User: What surface of the target does this minibinder cover?

The target, a ribonuclease A domain protein from Toxicofera: MHQAMVSKSSYQAWFFLVFTWMVASVEAAADYETFLIENVDFPRTQARNDDVYCRLIMSKRCFGYRVVHNYIVHAPEDQLRAICTVNNQTVSGYRKNTTPLPVTNCYDANGDLAFTGDYLTGIFEVRCKDGFPIEFNGFRRYIPIKG

The starting binder: MKLKDLKLTEKQKRILKNIYKILEEHPDDEEVEKNIIKFVPKKFPDQAKEVLKALAKDNPSMKKEVEEYLQ

Predicted structure:
Amino acid sequence: MHQAMVSKSSYQAWFFLVFTWMVASVEAAADYETFLIENVDFPRTQARNDDVYCRLIMSKRCFGYRVVHNYIVHAPEDQLRAICTVNNQTVSGYRKNTTPLPVTNCYDANGDLAFTGDYLTGIFEVRCKDGFPIEFNGFRRYIPIKG
Amino acid sequence: MKLKDLKLTEKQKRILKNIYKILEEHPDDEEVEKNIIKFVPKKFPDQAKEVLKALAKDNPSMKKEVEEYLQ
Repeated sequence: MHQAMVSKSSYQAWFFLVFTWMVASVEAAADYETFLIENVDFPRTQARNDDVYCRLIMSKRCFGYRVVHNYIVHAPEDQLRAICTVNNQTVSGYRKNTTPLPVTNCYDANGDLAFTGDYLTGIFEVRCKDGFPIEFNGFRRYIPIKG
Repeated sequence: MKLKDLKLTEKQKRILKNIYKILEEHPDDEEVEKNIIKFVPKKFPDQAKEVLKALAKDNPSMKKEVEEYLQ
């Protein structure tokens, strides 16, 4: 048992910092697992068209009655975590992928579970927490510049 | 009890049709079935019990979970 030689409050401060760091790390990993379940499907689940794809994914990932619109990213985990890394250091905050990635846009325009899907490529924004993407925050379709 | 005996709005009829389509596309998928069971009371507030019973009749894999939910 480590005990600070200076005072009891130094030991308590050290313990609080270690405990807080451990709790934050567990929360980031749990939030990342949720992000993977809700916003990531790689390799992309096969379906005969994008609409069937979205009915499959939205029904299975618990979105059918809580969310009428969601983006599903089709990229491996290492590429996703790389979005939350700058100069080999994990970061927190909002970040975008720099290379366009495939996604499927799933939405239920009429609220009747008919789901429409659009397979797209583009730039999206995630919220990073200690190197983990934990929230999908937006998508912009990539339109290649001619030339 | 049959689903056509229920007084459903036109939107509710479309929702129910799409629920059956989802179950057909995902046969015997426990996660999908659990999500549908949670979803039905939100879209069929006055007939949730009857809709769930009909779904369980037409999709036997749902019977145990529906019975458990309705207790």

Expert: It covers a helical stretch bearing the target's Arg55, Leu56, Ser59 and Lys60, and a loop from Asn110 to Ala114. All structures and binding effects here are model predictions, not experimental findings.

User: Binder His26 rests against target Leu56. Does His26Phe reduce affinity?

Expert: No, predicted affinity increases, and this mutant becomes the working design. Phe26 lies against target Val52, Arg55 and Leu56, where a nonpolar ring probably suits the greasy side chains and arginine's hydrocarbon stem.

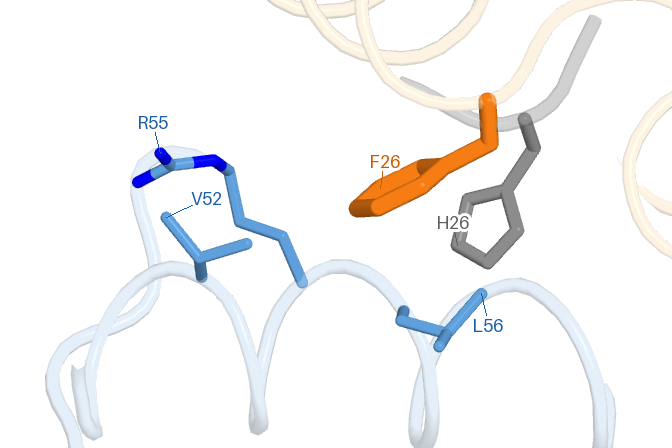
His26Phe beside target Val52, Arg55 and Leu56, with the old side chain gray, the new orange and the target blue. Dashes in these pictures mark polar contacts in a single prediction; the text counts only contacts that most of the models share.

User: Binder Asn35 hydrogen-bonds to the backbone of target Ser59 and Lys60, Phe39 touches target Leu113, and Ile36 and Lys42 lack steady contacts. Is Asn35Tyr+Ile36Phe+Phe39Leu+Lys42Asp favourable?

Expert: No, it is predicted to be very unfavourable. No reliable bound arrangement emerges. Losing Asn35's hydrogen bonds may matter, but the substitutions cannot be separated here.

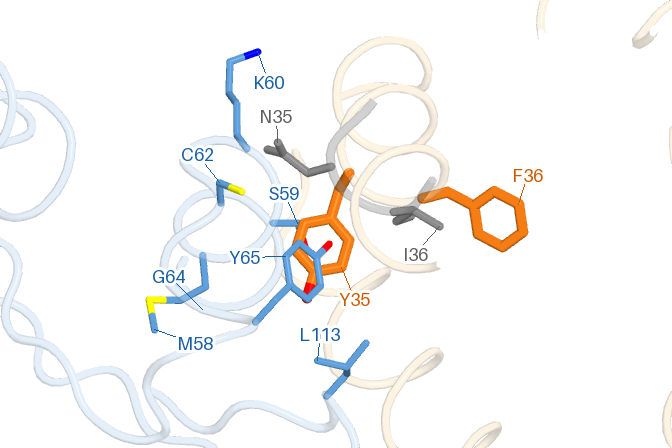
Asn35Tyr+Ile36Phe, overlaid on the earlier pose, near target Ser59, Lys60 and Leu113.

User: Binder Glu31 leans on target Lys60. Does Glu31Lys make the binder stickier?

Expert: No, it is modelled as about equally sticky, so Glu31 stays. Lysine touches Lys60 too, suggesting that charge matters little at this contact.

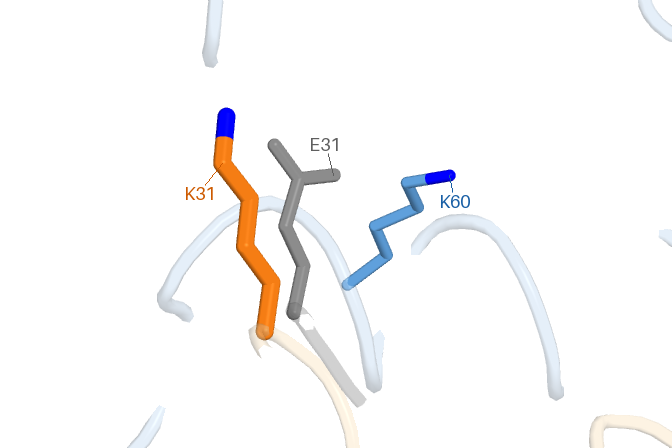
Glu31Lys beside target Lys60.

User: Binder Glu25 forms salt bridges with target Arg48 and Arg55, while Asn35 holds the target backbone. True or false: Glu25Asp+Asn35Lys would boost affinity.

Expert: False; predicted affinity drops sharply, and the binder's placement becomes uncertain. Aspartate has less reach, and lysine puts positive charge near target Lys60; either could be responsible.

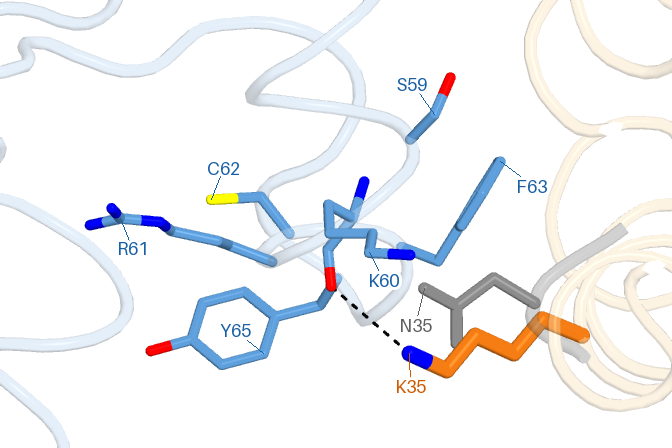
Asn35Lys near target Ser59, Lys60 and Arg61.

User: Binder Lys11 touches target Gly111, Asn18 hydrogen-bonds to target Asp112's backbone, and Lys21 and Glu25 flank target Arg55. Does Lys11Ser+Asn18His+Lys21Tyr+Glu25Gln reduce affinity?

Expert: Yes, computed affinity falls steeply. The mutant finds no dependable pose, perhaps because it disturbs both Asn18's hydrogen bond and Glu25's salt bridges.

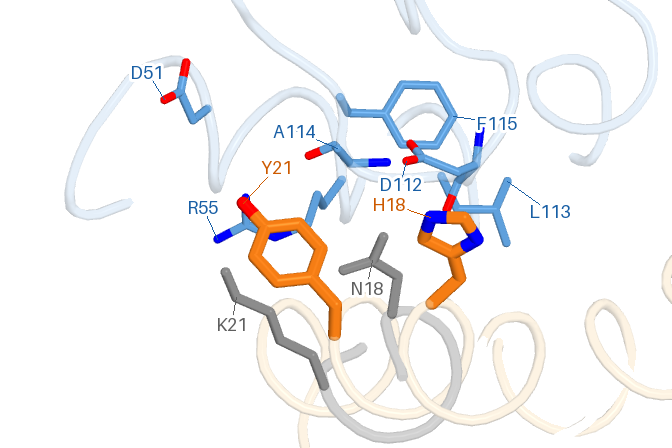
Asn18His+Lys21Tyr, overlaid on the earlier pose, near target Arg55, Asp112 and Leu113.

User: Binder Phe26 covers target Val52, Arg55 and Leu56. Is Phe26Ile a favourable change?

Expert: No, the prediction is unfavourable. Ile26 reaches only Leu56, so being hydrophobic seems insufficient without the ring's breadth.

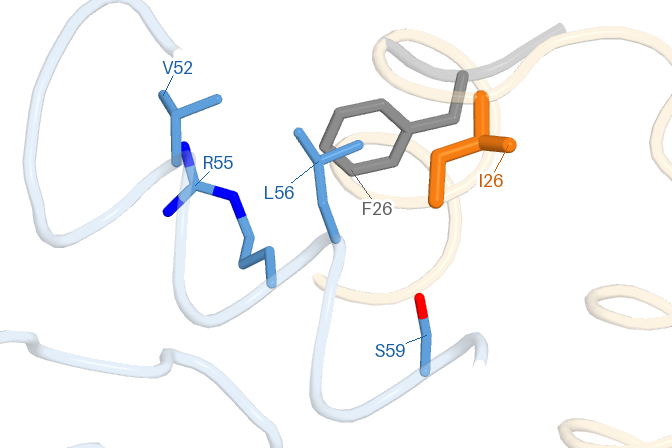
Phe26Ile beside target Val52, Arg55 and Leu56.

User: Besides its backbone hydrogen bonds, binder Asn35 touches target Cys62. Does Asn35Phe make the binder stickier?

Expert: No, it is expected to be far less sticky. This substitution alone leaves no trustworthy pose. Phenylalanine is bulkier and cannot make those hydrogen bonds, so the site probably needs a compact polar side chain.

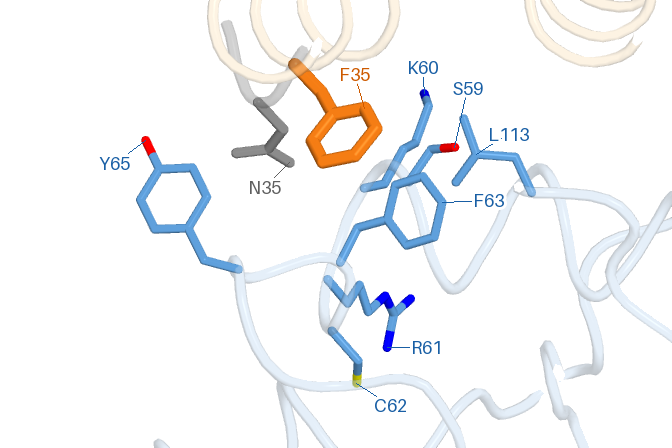
Asn35Phe near target Ser59, Lys60 and Cys62.

User: Binder Asn18 contacts target Asp112 and Leu113, and Lys43 grazes target Gly111. True or false: Asn18Glu+Lys43Ser would boost affinity.

Expert: False; modelled affinity goes far down, with no convincing complex. Glutamate cannot donate a hydrogen bond and brings negative charge toward Asp112, a plausible cause, though Ser43 may contribute.

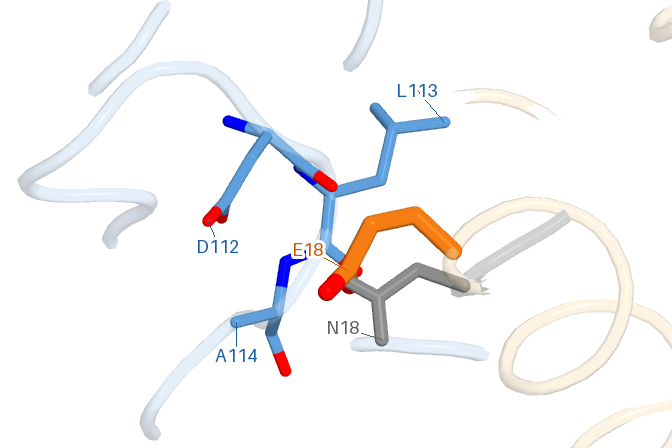
Asn18Glu, overlaid on the earlier pose, near target Asp112, Leu113 and Ala114.

User: Binder Ile36 has no lasting target contact, and Phe39 meets target Leu113. Does Ile36Trp+Phe39Val reduce affinity?

Expert: Yes, predicted affinity decreases greatly. Trp36 hydrogen-bonds to target Ser59 and touches Leu113 and Phe115, while Val39 meets target Cys62 and Val67. These gains don't explain the decline, though binder Phe26 loses target Arg55, so the bulky tryptophan may shift the fit.

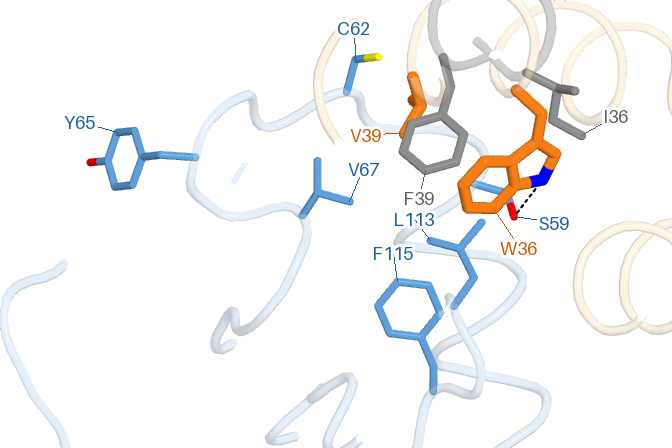
Ile36Trp+Phe39Val among target Ser59, Cys62, Val67, Leu113 and Phe115.

User: Binder Ile15 touches target Asp112, Glu25 and Phe26 engage target Arg55, and Phe39 meets target Leu113. Is Ile15Thr+Glu25Ala+Phe26Asp+Phe39His favourable?

Expert: No, it is computed to be strongly unfavourable. Thr15 adds contact with target Leu113, Asp26 pairs with target Lys60, and His39 hydrogen-bonds to target Phe63's backbone. These apparently cannot offset losing Glu25's salt bridges and Phe26's packing.

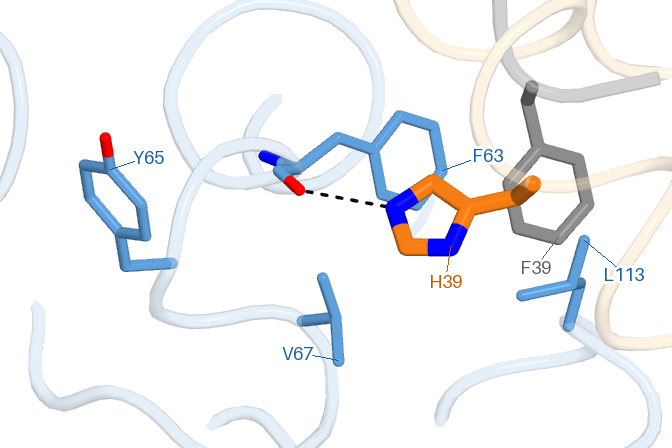
Phe39His near target Phe63, Tyr65 and Leu113.

User: Binder Lys42 has no stable target partner. Does Lys42Asp make the binder stickier?

Expert: No, predicted stickiness is about the same, and Lys42 stays. Aspartate finds no partner either, so it probably isn't what harmed the earlier mutant containing it.

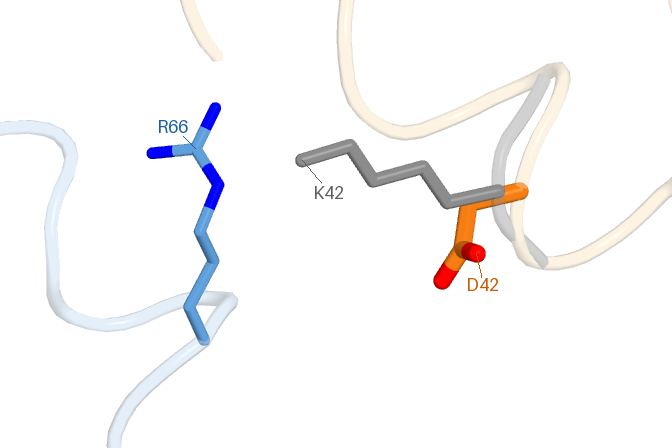
Lys42Asp near target Arg66.

User: Binder Leu16 and Lys63 make no steady target contact, while Asn35 holds the target backbone and Phe39 touches target Leu113. True or false: Leu16Ile+Asn35Arg+Phe39Leu+Lys63Ile would boost affinity.

Expert: False; expected affinity plunges, and no clear docking emerges. Blame is not isolated, but this fits the other mutants that put a larger residue in place of Asn35.

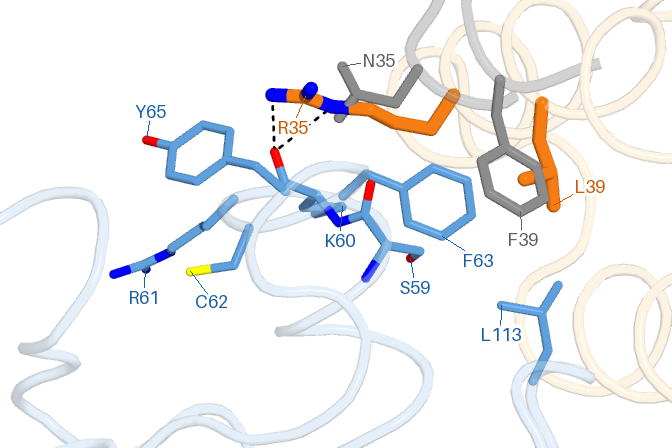
Asn35Arg+Phe39Leu near target Ser59, Lys60 and Leu113.

User: Binder Lys21 sits near the similarly charged target Arg55, and Phe39 contacts target Leu113. Does Lys21Arg+Phe39Val reduce affinity?

Expert: No, modelled affinity increases, making this the working design. Arg21 lies against target Arg55 despite their charges, as arginines can through stacking. Val39 meets target Phe63, and binder Lys43 gains a hydrogen bond to target Gly111's backbone. Neither substitution earns sole credit, but valine's presence here casts more suspicion on Trp36 earlier.

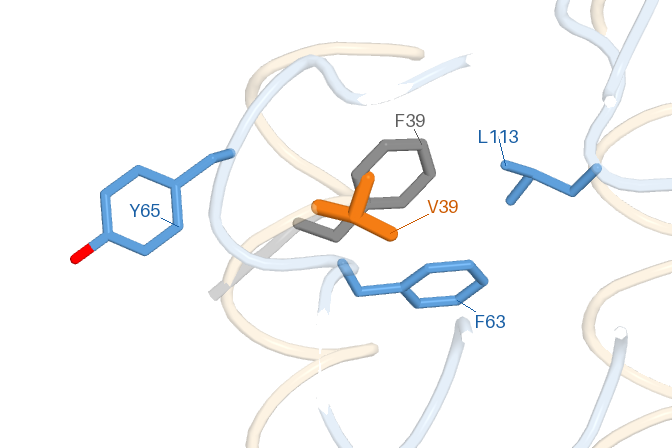
Phe39Val near target Phe63, Tyr65 and Leu113.

User: Binder Asp29 forms a salt bridge with target Lys60, Val32 touches target Ser59 and Lys60, Lys43 bonds to target Gly111, and binder Leu55 has no steady contact. Is Asp29Glu+Val32Ile+Lys43Arg+Leu55Ile favourable?

Expert: Yes, it is predicted to be favourable, and it becomes the working design. The new residues keep essentially the same partners, so contacts offer little explanation. Slightly longer side chains at 29 and 32 may fit better around target Lys60.

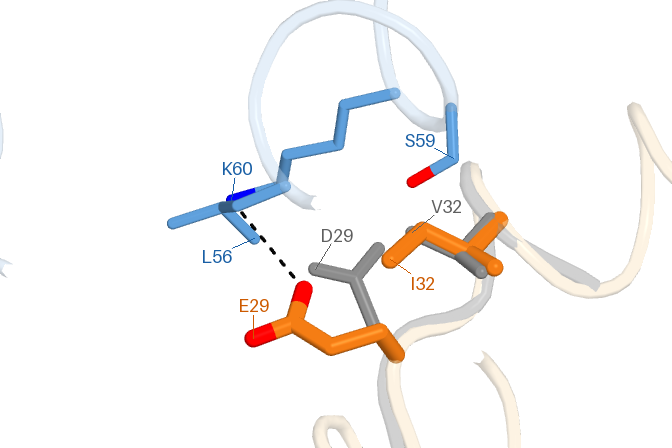
Val32Ile+Asp29Glu beside target Leu56, Ser59 and Lys60.

User: Binder Arg14 and Asn18 grip target Asp112, Phe26 covers the patch around target Leu56, and Ile36 now touches target Phe63. Does Arg14Met+Asn18Tyr+Phe26Trp+Ile36Val make the binder stickier?

Expert: No, it is computed to be much less sticky, with no credible pose. Giving up both the salt bridge and the backbone hydrogen bond at Asp112 is a likely cause, and Trp26 cannot be judged separately.

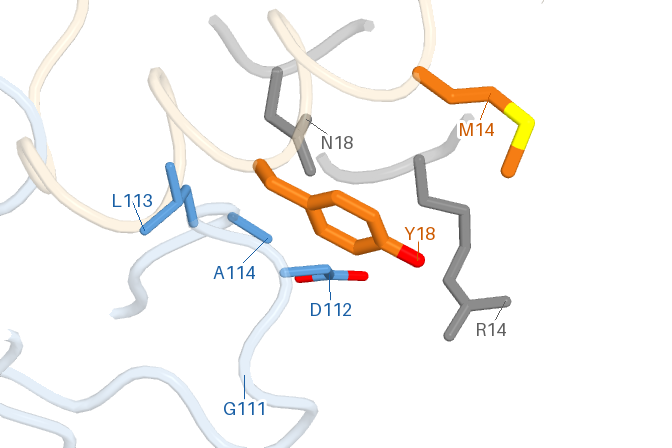
Asn18Tyr+Arg14Met, overlaid on the earlier pose, near target Asp112, Leu113 and Ala114.

User: Binder Ser61 sits away from the target. True or false: Ser61Gln would boost affinity.

Expert: False; predicted affinity stays about level, so Ser61 remains. Glutamine makes no steady contact either. Binder Ile36 and Lys42 lose their contacts with target Phe63 and Gly64, at no evident cost.

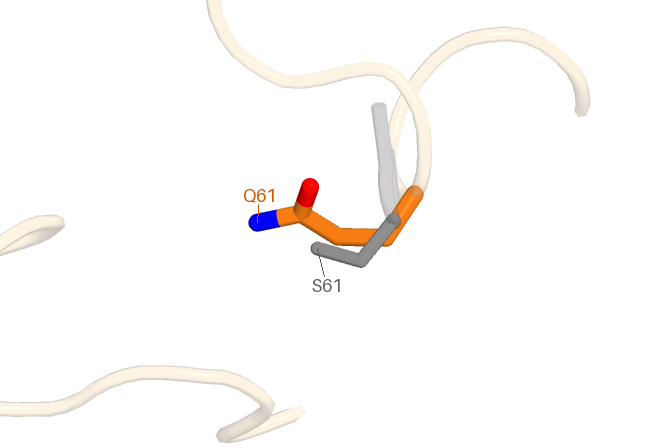
Ser61Gln, with no target residue close enough to draw.

User: Which design is best overall, and what does this target want?

Expert: The best carries Lys21Arg+His26Phe+Asp29Glu+Val32Ile+Phe39Val+Lys43Arg+Leu55Ile and is predicted to bind far better than the start, with a confidently modelled interface.

Its sequence: MKLKDLKLTEKQKRILKNIYRILEEFPDEEEIEKNIIKVVPKRFPDQAKEVLKAIAKDNPSMKKEVEEYLQ

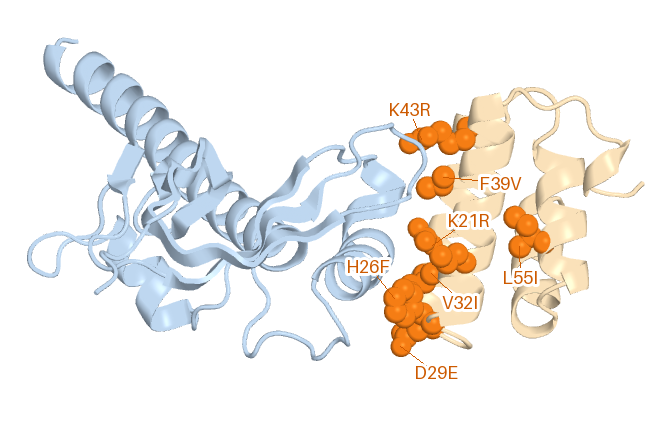
The final complex, with the target pale blue, the binder pale orange and changed side chains as orange spheres.

The predictions favor phenylalanine at binder position 26, over target Val52, Arg55 and Leu56, and asparagine at 35, bonding to the backbone of target Ser59 and Lys60. Single substitutions support both choices.

Evidence from combined substitutions favors keeping binder Arg14 and Asn18 at target Asp112, acidic residues at 25 and 29 facing target Arg55 and Lys60, and medium-sized hydrophobic residues at 32, 36 and 39 around target Ser59 and Phe63. Binder Arg21 against target Arg55 and Arg43 at target Gly111 also fit, while positions 31, 42 and 61 tolerate the changes tried.

The predictions argue against larger residues at 35, losing the ring at 26 and, less certainly, replacing Asn18 or Glu25 or putting tryptophan at 36.